The target is a protein from Rehaibacterium terrae annotated as required for attachment to host cells, and the sequence used here may be a single domain of it.

Target sequence: MKRTWILVANRTHARLFMGCEGDDAVAELDAFVNPGAAQMPCPRHAPGTVHPQTEARFARRFALMLDAVLDQGRVERRYDRLLLAAPTPFLDVLRDSLSTPVRRKLVGECDSDLITLTPPEIAARLCPRLKAIA

The binder is a 116-residue nanobody (VHH), with the starting sequence: QVQLVESGGGLVQPGGRLRLSCAASGFIRLFGGRQWYRQSPGTERELVAAIRTFEGTTDYGDSVKGRFTISRDNAKTTVYLEMNSLKPEDTATYYCSAKTIWGEYWGRGTQVTVSS

Predicted structure:
């Protein structure tokens, strides 16, 4: 049975799941926050608003950290297949930040921000995609 | 390495209140959920409260339902335990924990003493 990791992320948070392996269920393994999230502006253009270049830099750094987590799982042989779910443009940043060995595990993508969904809702959205690939 | 750090314990009179904090010190790891356990000398650790990081769903031990509230901050890096209507039976060392596929993480504990 192929083990599948599912990374659900946006610019500020990420959630790591395992599942969709013959059932329509996922289990949450871990979760992460972008260190730059505390510097994200609350209202648009409020005093102390972070520049777009700084936001892009924080997004790239977060994506590289997420690759390191995924690579550690790969080295430890914890998964065979990887699915990404994130909104564009962060999805592009994330995909482009993956190291070659991790990228080889990538079997699909979902261009949506699913960070607030429950595990059953995430499974309902993503597990059918993995069945279609198999 | 991720460390869970508890704070906010102390000595309080019966009927008093305390707020405990659990932070993942110096790291960005949030975990899928966090739990508070407590232990008195000569007893096994017992679950006090649990919260899931993103859904925010909670669970409580029977002996604390209605008196204790678990929550987390907006960034989800810190988990709190609000303890109201404290009783001498609540005297224990309180531990924060998180379980992952990499292992279980435990803090060193914070002492809560409820006494006249």
């Amino acid at each position: 049975m192929k083990r599948t990791w599912i990374l659900v992320a946006n610019r500020t948070h990420a959630r790591l799941f395992m599942g969709c392996e013959g059932d329509d269920a996922v289990a949450e393994l871990d979760a992460f926050v972008n260190p730059g999230a505390a510097q994200m502006p609350c209202p648009r253009h409020a005093p102390g608003t972070v520049h777009p270049q700084t936001e892009a830099r924080f997004a790239r750094r977060f994506a590289l950290m997420l690759d390191a987590v995924l690579d550690q799982g790969r080295v430890e042989r914890r998964y065979d297949r990887l699915l990404l779910a994130a909104p564009t443009p962060f999805l592009d940043v994330l995909r482009d930040s993956l190291s070659t060995p991790v990228r080889r595990k990538l079997v699909g993508e979902c261009d949506s921000d699913l960070i607030t969904l429950t595990p059953p809702e995430i499974a309902a959205r993503l597990c059918p995609r993995l069945k279609a690939i198999a | 390495q991720v460390q869970l750090v508890e704070s906010g314990g102390g000595l309080v009179q019966p009927g008093g209140r305390l707020r405990l904090s659990c932070a993942a010190s110096g790291f960005i790891r949030l975990f899928g959920g966090r739990q508070w356990y407590r232990q008195s000398p000569g007893t096994e650790r017992e679950l006090v409260a649990a919260i899931r990081t993103f859904e925010g769903t909670t669970d409580y031990g029977d002996s604390v339902k209605g008196r204790f509230t678990i929550s987390r901050d907006n960034a989800k890096t810190t988990v709190y335990l609000e303890m109201n209507s404290l009783k001498p039976e609540d005297t224990a060392t309180y531990y924060c924990s998180a379980k992952t596929i990499w292992g279980e993480y435990w803090g060193r504990g914070t002492q809560v003493t409820v006494s006249s």

Residues are numbered sequentially along each chain, without an antibody numbering scheme. All structures and binding effects described here are computed predictions, not measurements.

The site centers on the target strand running from E28 to V33, along with neighboring strands, helices and loops. In the starting model, the binder's CDR1 lies along this strand, with backbone hydrogen bonds from I28 to target V33 and from L30 to target A31. In CDR2, F54 rests against target H13, R15, A31 and I115, while R52 and E55 form salt bridges with target E28 and R15, respectively. In CDR3, I101 and W102 reach toward target L29, W5 and R78.

Each candidate is built from, and compared with, the best design so far, called the incumbent. Mutations always refer to the binder.

## Candidate 1: I28L and R29P

With I28L and R29P in CDR1, predicted affinity is lower, and the starting design remains the incumbent. I28 lies against target V33, P35 and M65, while R29 touches target F32 and pairs with D30. Proline removes that charge and restricts the backbone between two hydrogen-bonded residues, a plausible cost. The candidate has no reliable pose, however, and neither mutation can be singled out.

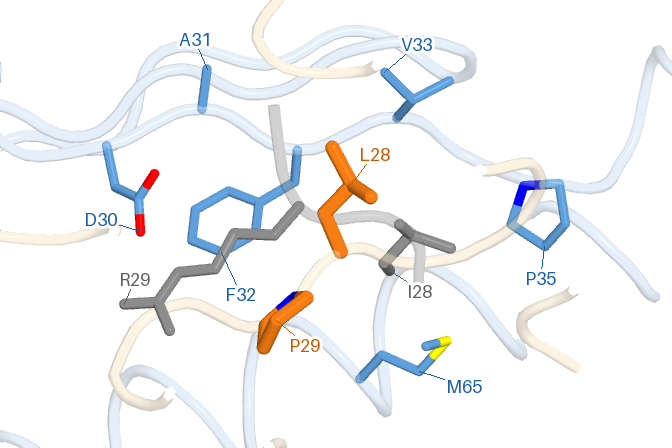
I28L and R29P near target D30, F32, V33, P35 and M65, with old side chains in gray, new ones in orange and target residues in blue. These views use one predicted model apiece and draw its polar contacts as dashes; the text goes by what most predictions agree on, which may be fewer bonds.

## Candidate 2: R29Y, R52K and T100R

R29Y, R52K and T100R, one in each CDR, together come out behind in the prediction. Tyrosine cannot reproduce R29's salt bridge to target D30, and lysine keeps R52's charge with a different reach toward target E28. Arginine adds bulk where T100 only grazes target L29. The binding geometry is uncertain, so these remain possible explanations.

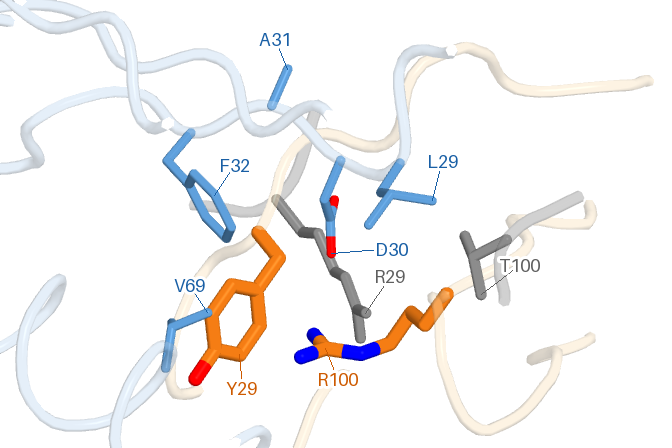
R29Y and T100R near target L29, D30, A31 and F32.

## Candidate 3: F31V and T100L

The pair F31V and T100L is expected to reduce affinity. Both positions are peripheral: F31 in CDR1 brushes target D30 and A31, and T100 in CDR3 brushes target L29. Such faint contacts do not explain the result, and the model cannot place the candidate with confidence.

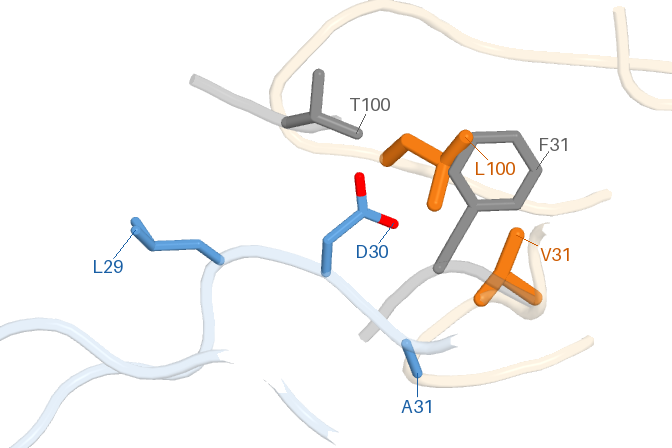
F31V and T100L beside target L29, D30 and A31.

## Candidate 4: R52K and W102F

For R52K with W102F, predicted binding is weaker. Both are conservative mutations, keeping the positive charge that faces target E28 and an aromatic ring where W102 meets target W5 and R78. Preserving chemical class need not preserve fit, though without a dependable pose it is unclear which change matters.

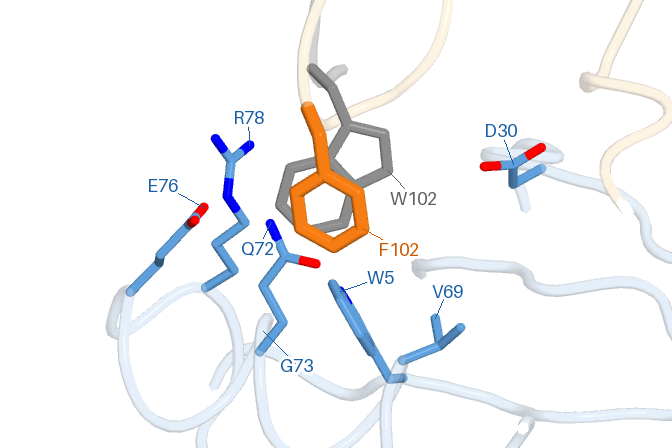
W102F among target W5, V69, Q72, G73, E76 and R78.

## Candidate 5: F54E and W102S

Combining F54E and W102S is predicted to impair binding. Glutamate replaces the CDR2 ring that covers target H13, R15, A31 and I115, and serine replaces the CDR3 ring against target W5 and R78. No trustworthy pose emerges, but the loss of broad aromatic surfaces is a reasonable suspect.

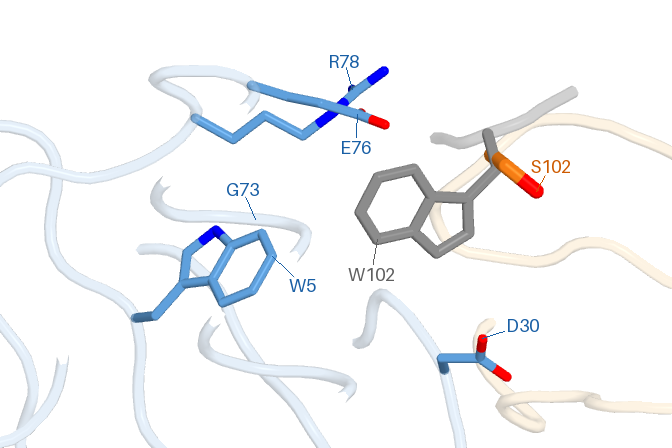
W102S near target W5, D30 and R78, with the variant laid onto the earlier design's pose.

## Candidate 6: R52N

R52N alone gives lower predicted affinity. Asparagine is short and neutral, so it cannot maintain this CDR2 residue's salt bridge with target E28. The pose is unresolved, but the result suggests that arginine's reach and charge help the starting design.

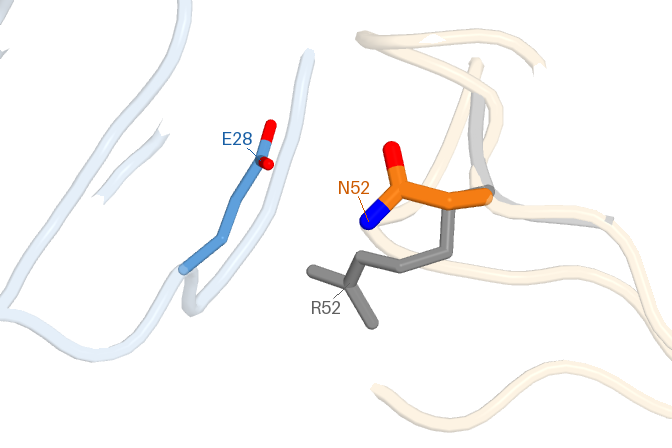
R52N opposite target E28, with the variant laid onto the earlier design's pose.

## Candidate 7: F31P

F31P comes out ahead in the prediction and becomes the incumbent. Phenylalanine only skims target D30 and A31, and proline makes no persistent contact, so the benefit is probably indirect, perhaps through removing a bulky ring and reshaping CDR1.

Elsewhere, the binder's framework residues A75 and K76 reach target H13, A75 through a backbone hydrogen bond. Binder E55 moves away from target P119 and from the like charge of E28. Binder R52 loses its salt bridge to target E28, so that bridge appears dispensable in this setting.

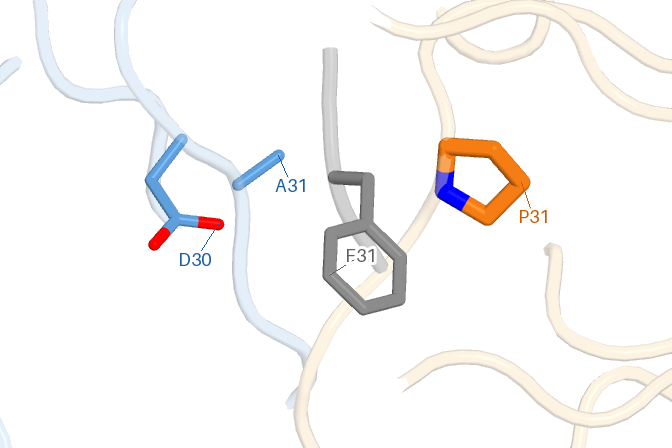
F31P beside target D30 and A31.

## Candidate 8: I101K

With I101K, predicted binding is much weaker, and the F31P design stays. In the incumbent, this CDR3 isoleucine makes only light contact with target E28 and L29. Lysine might seem suited to the nearby acidic residue, yet no convincing pose forms. One inference is that the position prefers a compact nonpolar side chain to a long charged one.

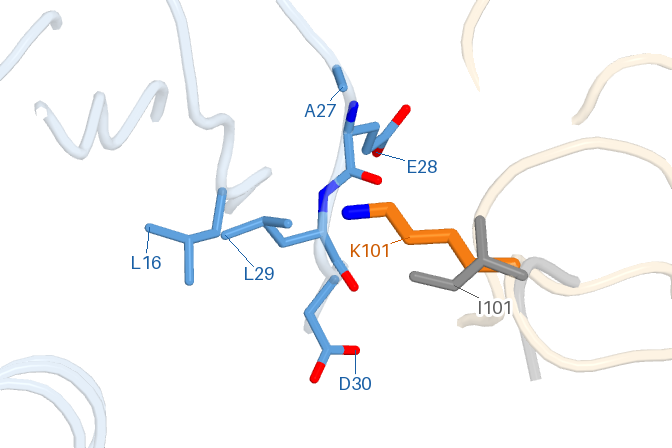
I101K near target L16, E28, L29 and D30, with the variant laid onto the earlier design's pose.

## Candidate 9: F27W and F54D

Together, F27W and F54D are expected to reduce affinity sharply. F27 in CDR1 has no lasting target contact, whereas F54 lies across target H13, R15, A31 and I115. Aspartate gives up that surface and adds negative charge next to binder E55, making it the likelier cause. The mutations are not separated, however, and the pose is doubtful.

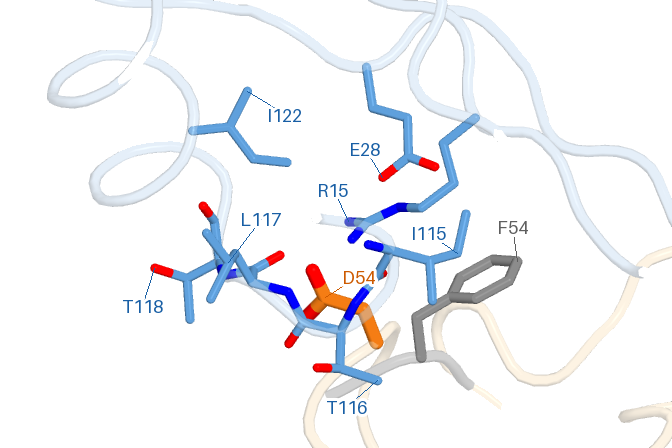
F54D near target R15, E28, I115 and T118, with the variant laid onto the earlier design's pose.

## Candidate 10: I28L, L30P and F54S

The combination of I28L, L30P and F54S falls far behind in the prediction. Leucine alters the shape presented to target P35 and M65, and serine removes the CDR2 ring. L30 nestles against target A31, F32 and V33 and hydrogen-bonds to the A31 backbone. Proline has no amide hydrogen to donate, so it may disrupt this pairing, though there is no reliable pose to confirm it.

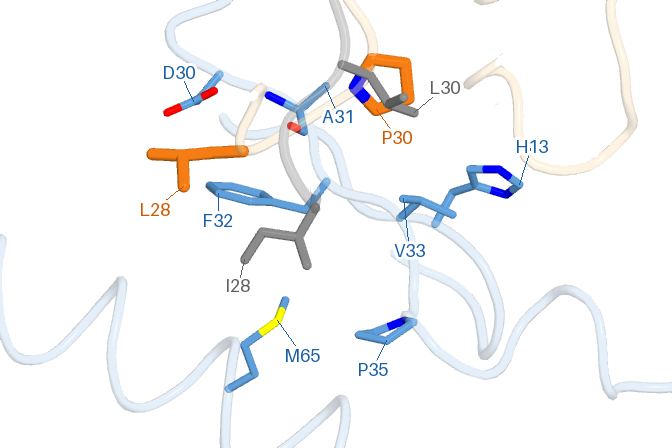
I28L and L30P along target A31, F32, V33, P35 and M65, with the variant laid onto the earlier design's pose.

## Candidate 11: R29H

Predicted affinity is lower with R29H, so the incumbent is unchanged. Histidine still touches target F32, but a hydrogen bond replaces the salt bridge to target D30, and the pose shifts. Binder I101 gains contacts with target W5 and R78. Meanwhile, binder I28 leaves target M65, the framework releases target H13, and binder E55 again approaches target E28. In this background, the losses apparently outweigh the gains.

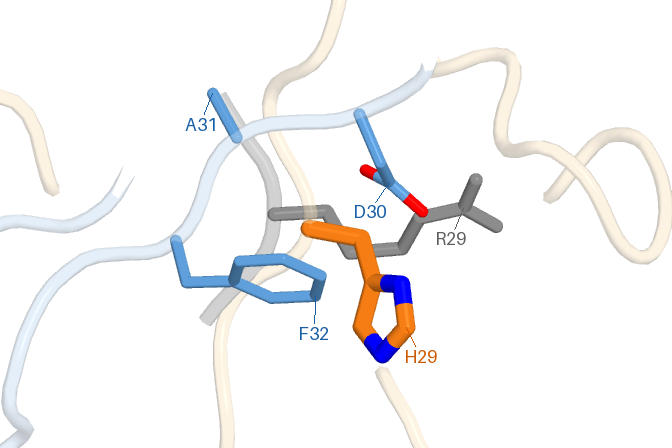
R29H beside target D30, A31 and F32.

## Candidate 12: R29S, L30V and F54R

R29S, L30V and F54R are jointly predicted to impair binding severely. Serine gives up the salt bridge to target D30, valine shortens the side chain against target A31 to V33, and arginine puts positive charge where F54 meets target R15. Any of these could contribute, and the candidate cannot be positioned reliably.

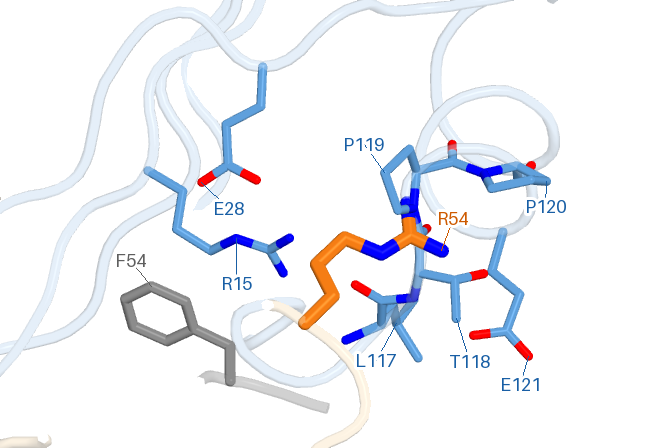
F54R near target R15, E28, T118 and P119, with the variant laid onto the earlier design's pose.

## Candidate 13: F27R and I28F

With F27R and I28F, predicted binding is stronger, and both pass into the new incumbent. I28 reaches target P35 and M65, whereas F28 settles among target F32, F62, M65, L66 and V69 and keeps the backbone hydrogen bond to V33. The larger ring appears to fill a hydrophobic pocket between strand and helix. R27 merely grazes target V33, where F27 has no stable contact. The contacts point toward F28, although no candidate tests it alone.

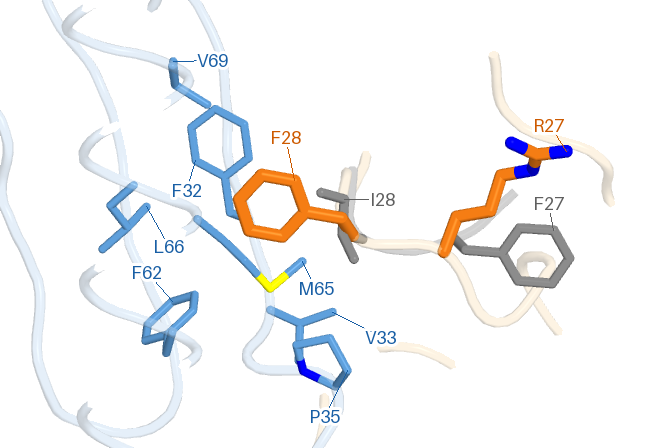
I28F and F27R near target F32, V33, F62, M65, L66 and V69.

## Candidate 14: P31G, I101V and W102F

P31G, I101V and W102F together are expected to enhance affinity, and all are carried forward. Where P31 makes no lasting contact, the G31 backbone hydrogen-bonds to target D30 and A31, plausibly helped by glycine's flexibility and available amide hydrogen.

In the previous incumbent, I101 rests on target L29 and W102 on target D30. Now V101 fits among target W5, L16, L29 and D30, with backbone hydrogen bonds to L29, D30 and R78. F102 lies against target W5, V69, Q72, G73, E76 and R78. The smaller side chains seem to let CDR3 sit closer.

Binder F28 also gains target P35. Binder E55 trades target R15 and T118 for P119, and binder A75 loses its bond to target H13. The credit belongs to the combination, especially as W102F comes out behind when paired with R52K in candidate 4.

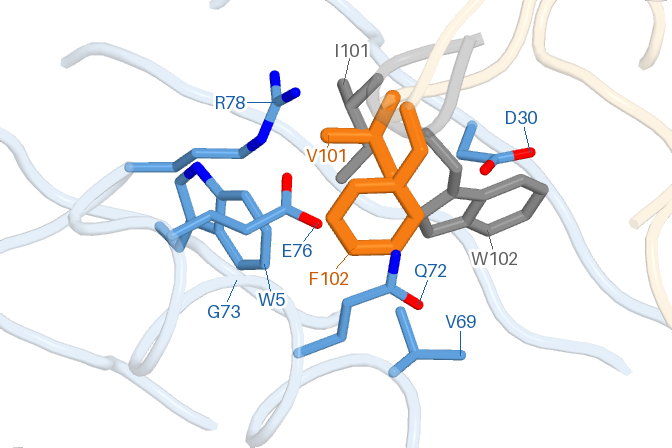
I101V and W102F among target W5, D30, V69, E76 and R78, with the old binder laid onto the new pose.

## Candidate 15: R29H and G33T

Adding R29H and G33T to CDR1 yields higher predicted affinity and a new incumbent. Histidine keeps the contacts with target D30 and F32, exchanging the salt bridge for a hydrogen bond. Neither G33 nor T33 steadily touches the target, and binder E55 moves near the like-charged target E28, so the contacts do not explain the gain. Since R29H alone falls behind in candidate 11, the difference may lie in T33, in the remodeled loops, or in both.

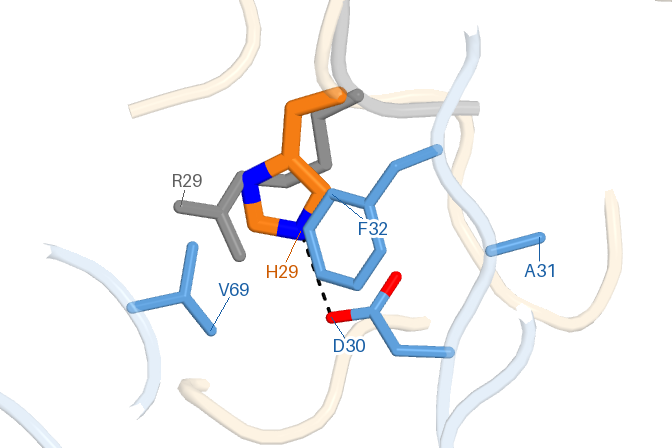
R29H near target D30, A31, F32 and V69.

## Candidate 16: F28M and R52Y

F28M with R52Y gives much lower predicted affinity, and neither is kept. M28 retains none of F28's pocket contacts, nor its backbone bond to target V33. Y52 loses R52's marginal contact with target E28. Binder H29 also loosens against target D30, and binder E55 leaves target P119 and E28. Losing the aromatic anchor is the likelier explanation, though R52Y may contribute.

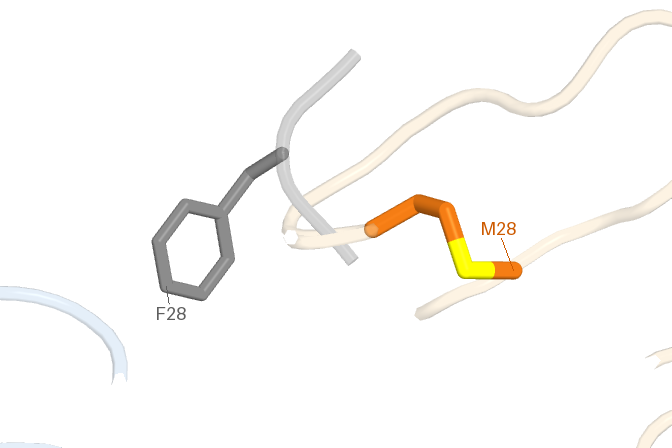
F28M with the old binder laid onto the new pose, where no target residue is close enough to be drawn.

## What the predictions favor

Candidate 15 is the best design overall, carrying F27R, I28F, R29H, F31G, G33T, I101V and W102F. It comes out far ahead of the start in the prediction, and its interface is modeled with confidence.

Final sequence: QVQLVESGGGLVQPGGRLRLSCAASGRFHLGGTRQWYRQSPGTERELVAAIRTFEGTTDYGDSVKGRFTISRDNAKTTVYLEMNSLKPEDTATYYCSAKTVFGEYWGRGTQVTVSS

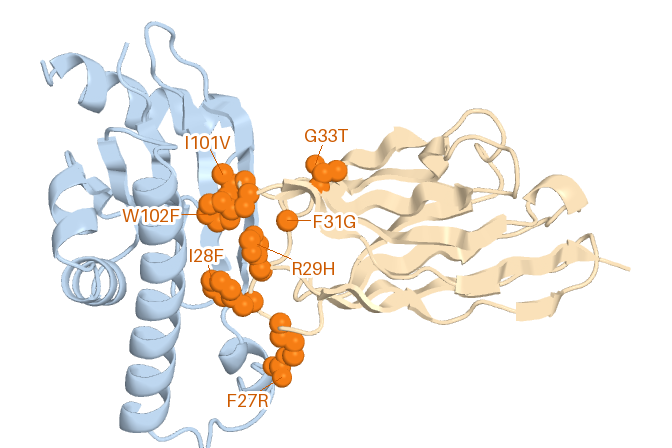
The final complex, with the target in pale blue, the binder in pale orange and side chains that differ from the start as orange spheres.

The predictions favor a binder that grips the target's L29 to V33 strand through backbone hydrogen bonds, here from binder positions 28, 30, 31 and 101. Around these bonds, they favor phenylalanine at binder position 28 for the pocket beside target F62 and M65, leucine at 30 against the strand, and glycine at 31. Position 29 suits a hydrogen-bond donor facing target D30, with the choice of arginine or histidine depending on context.

In CDR3, the favored pairing is a compact valine at 101, near target L16 and L29, and phenylalanine at 102, between target W5 and the helix. In CDR2, the preferred designs all keep F54 against target H13, R15 and I115, while none of the starting salt bridges survives in the final model.

The predictions discourage lysine at binder position 101 and asparagine at 52. On less direct evidence, from combined mutations, they also discourage proline at 29 or 30, methionine or leucine at 28, and polar or charged replacements for F54.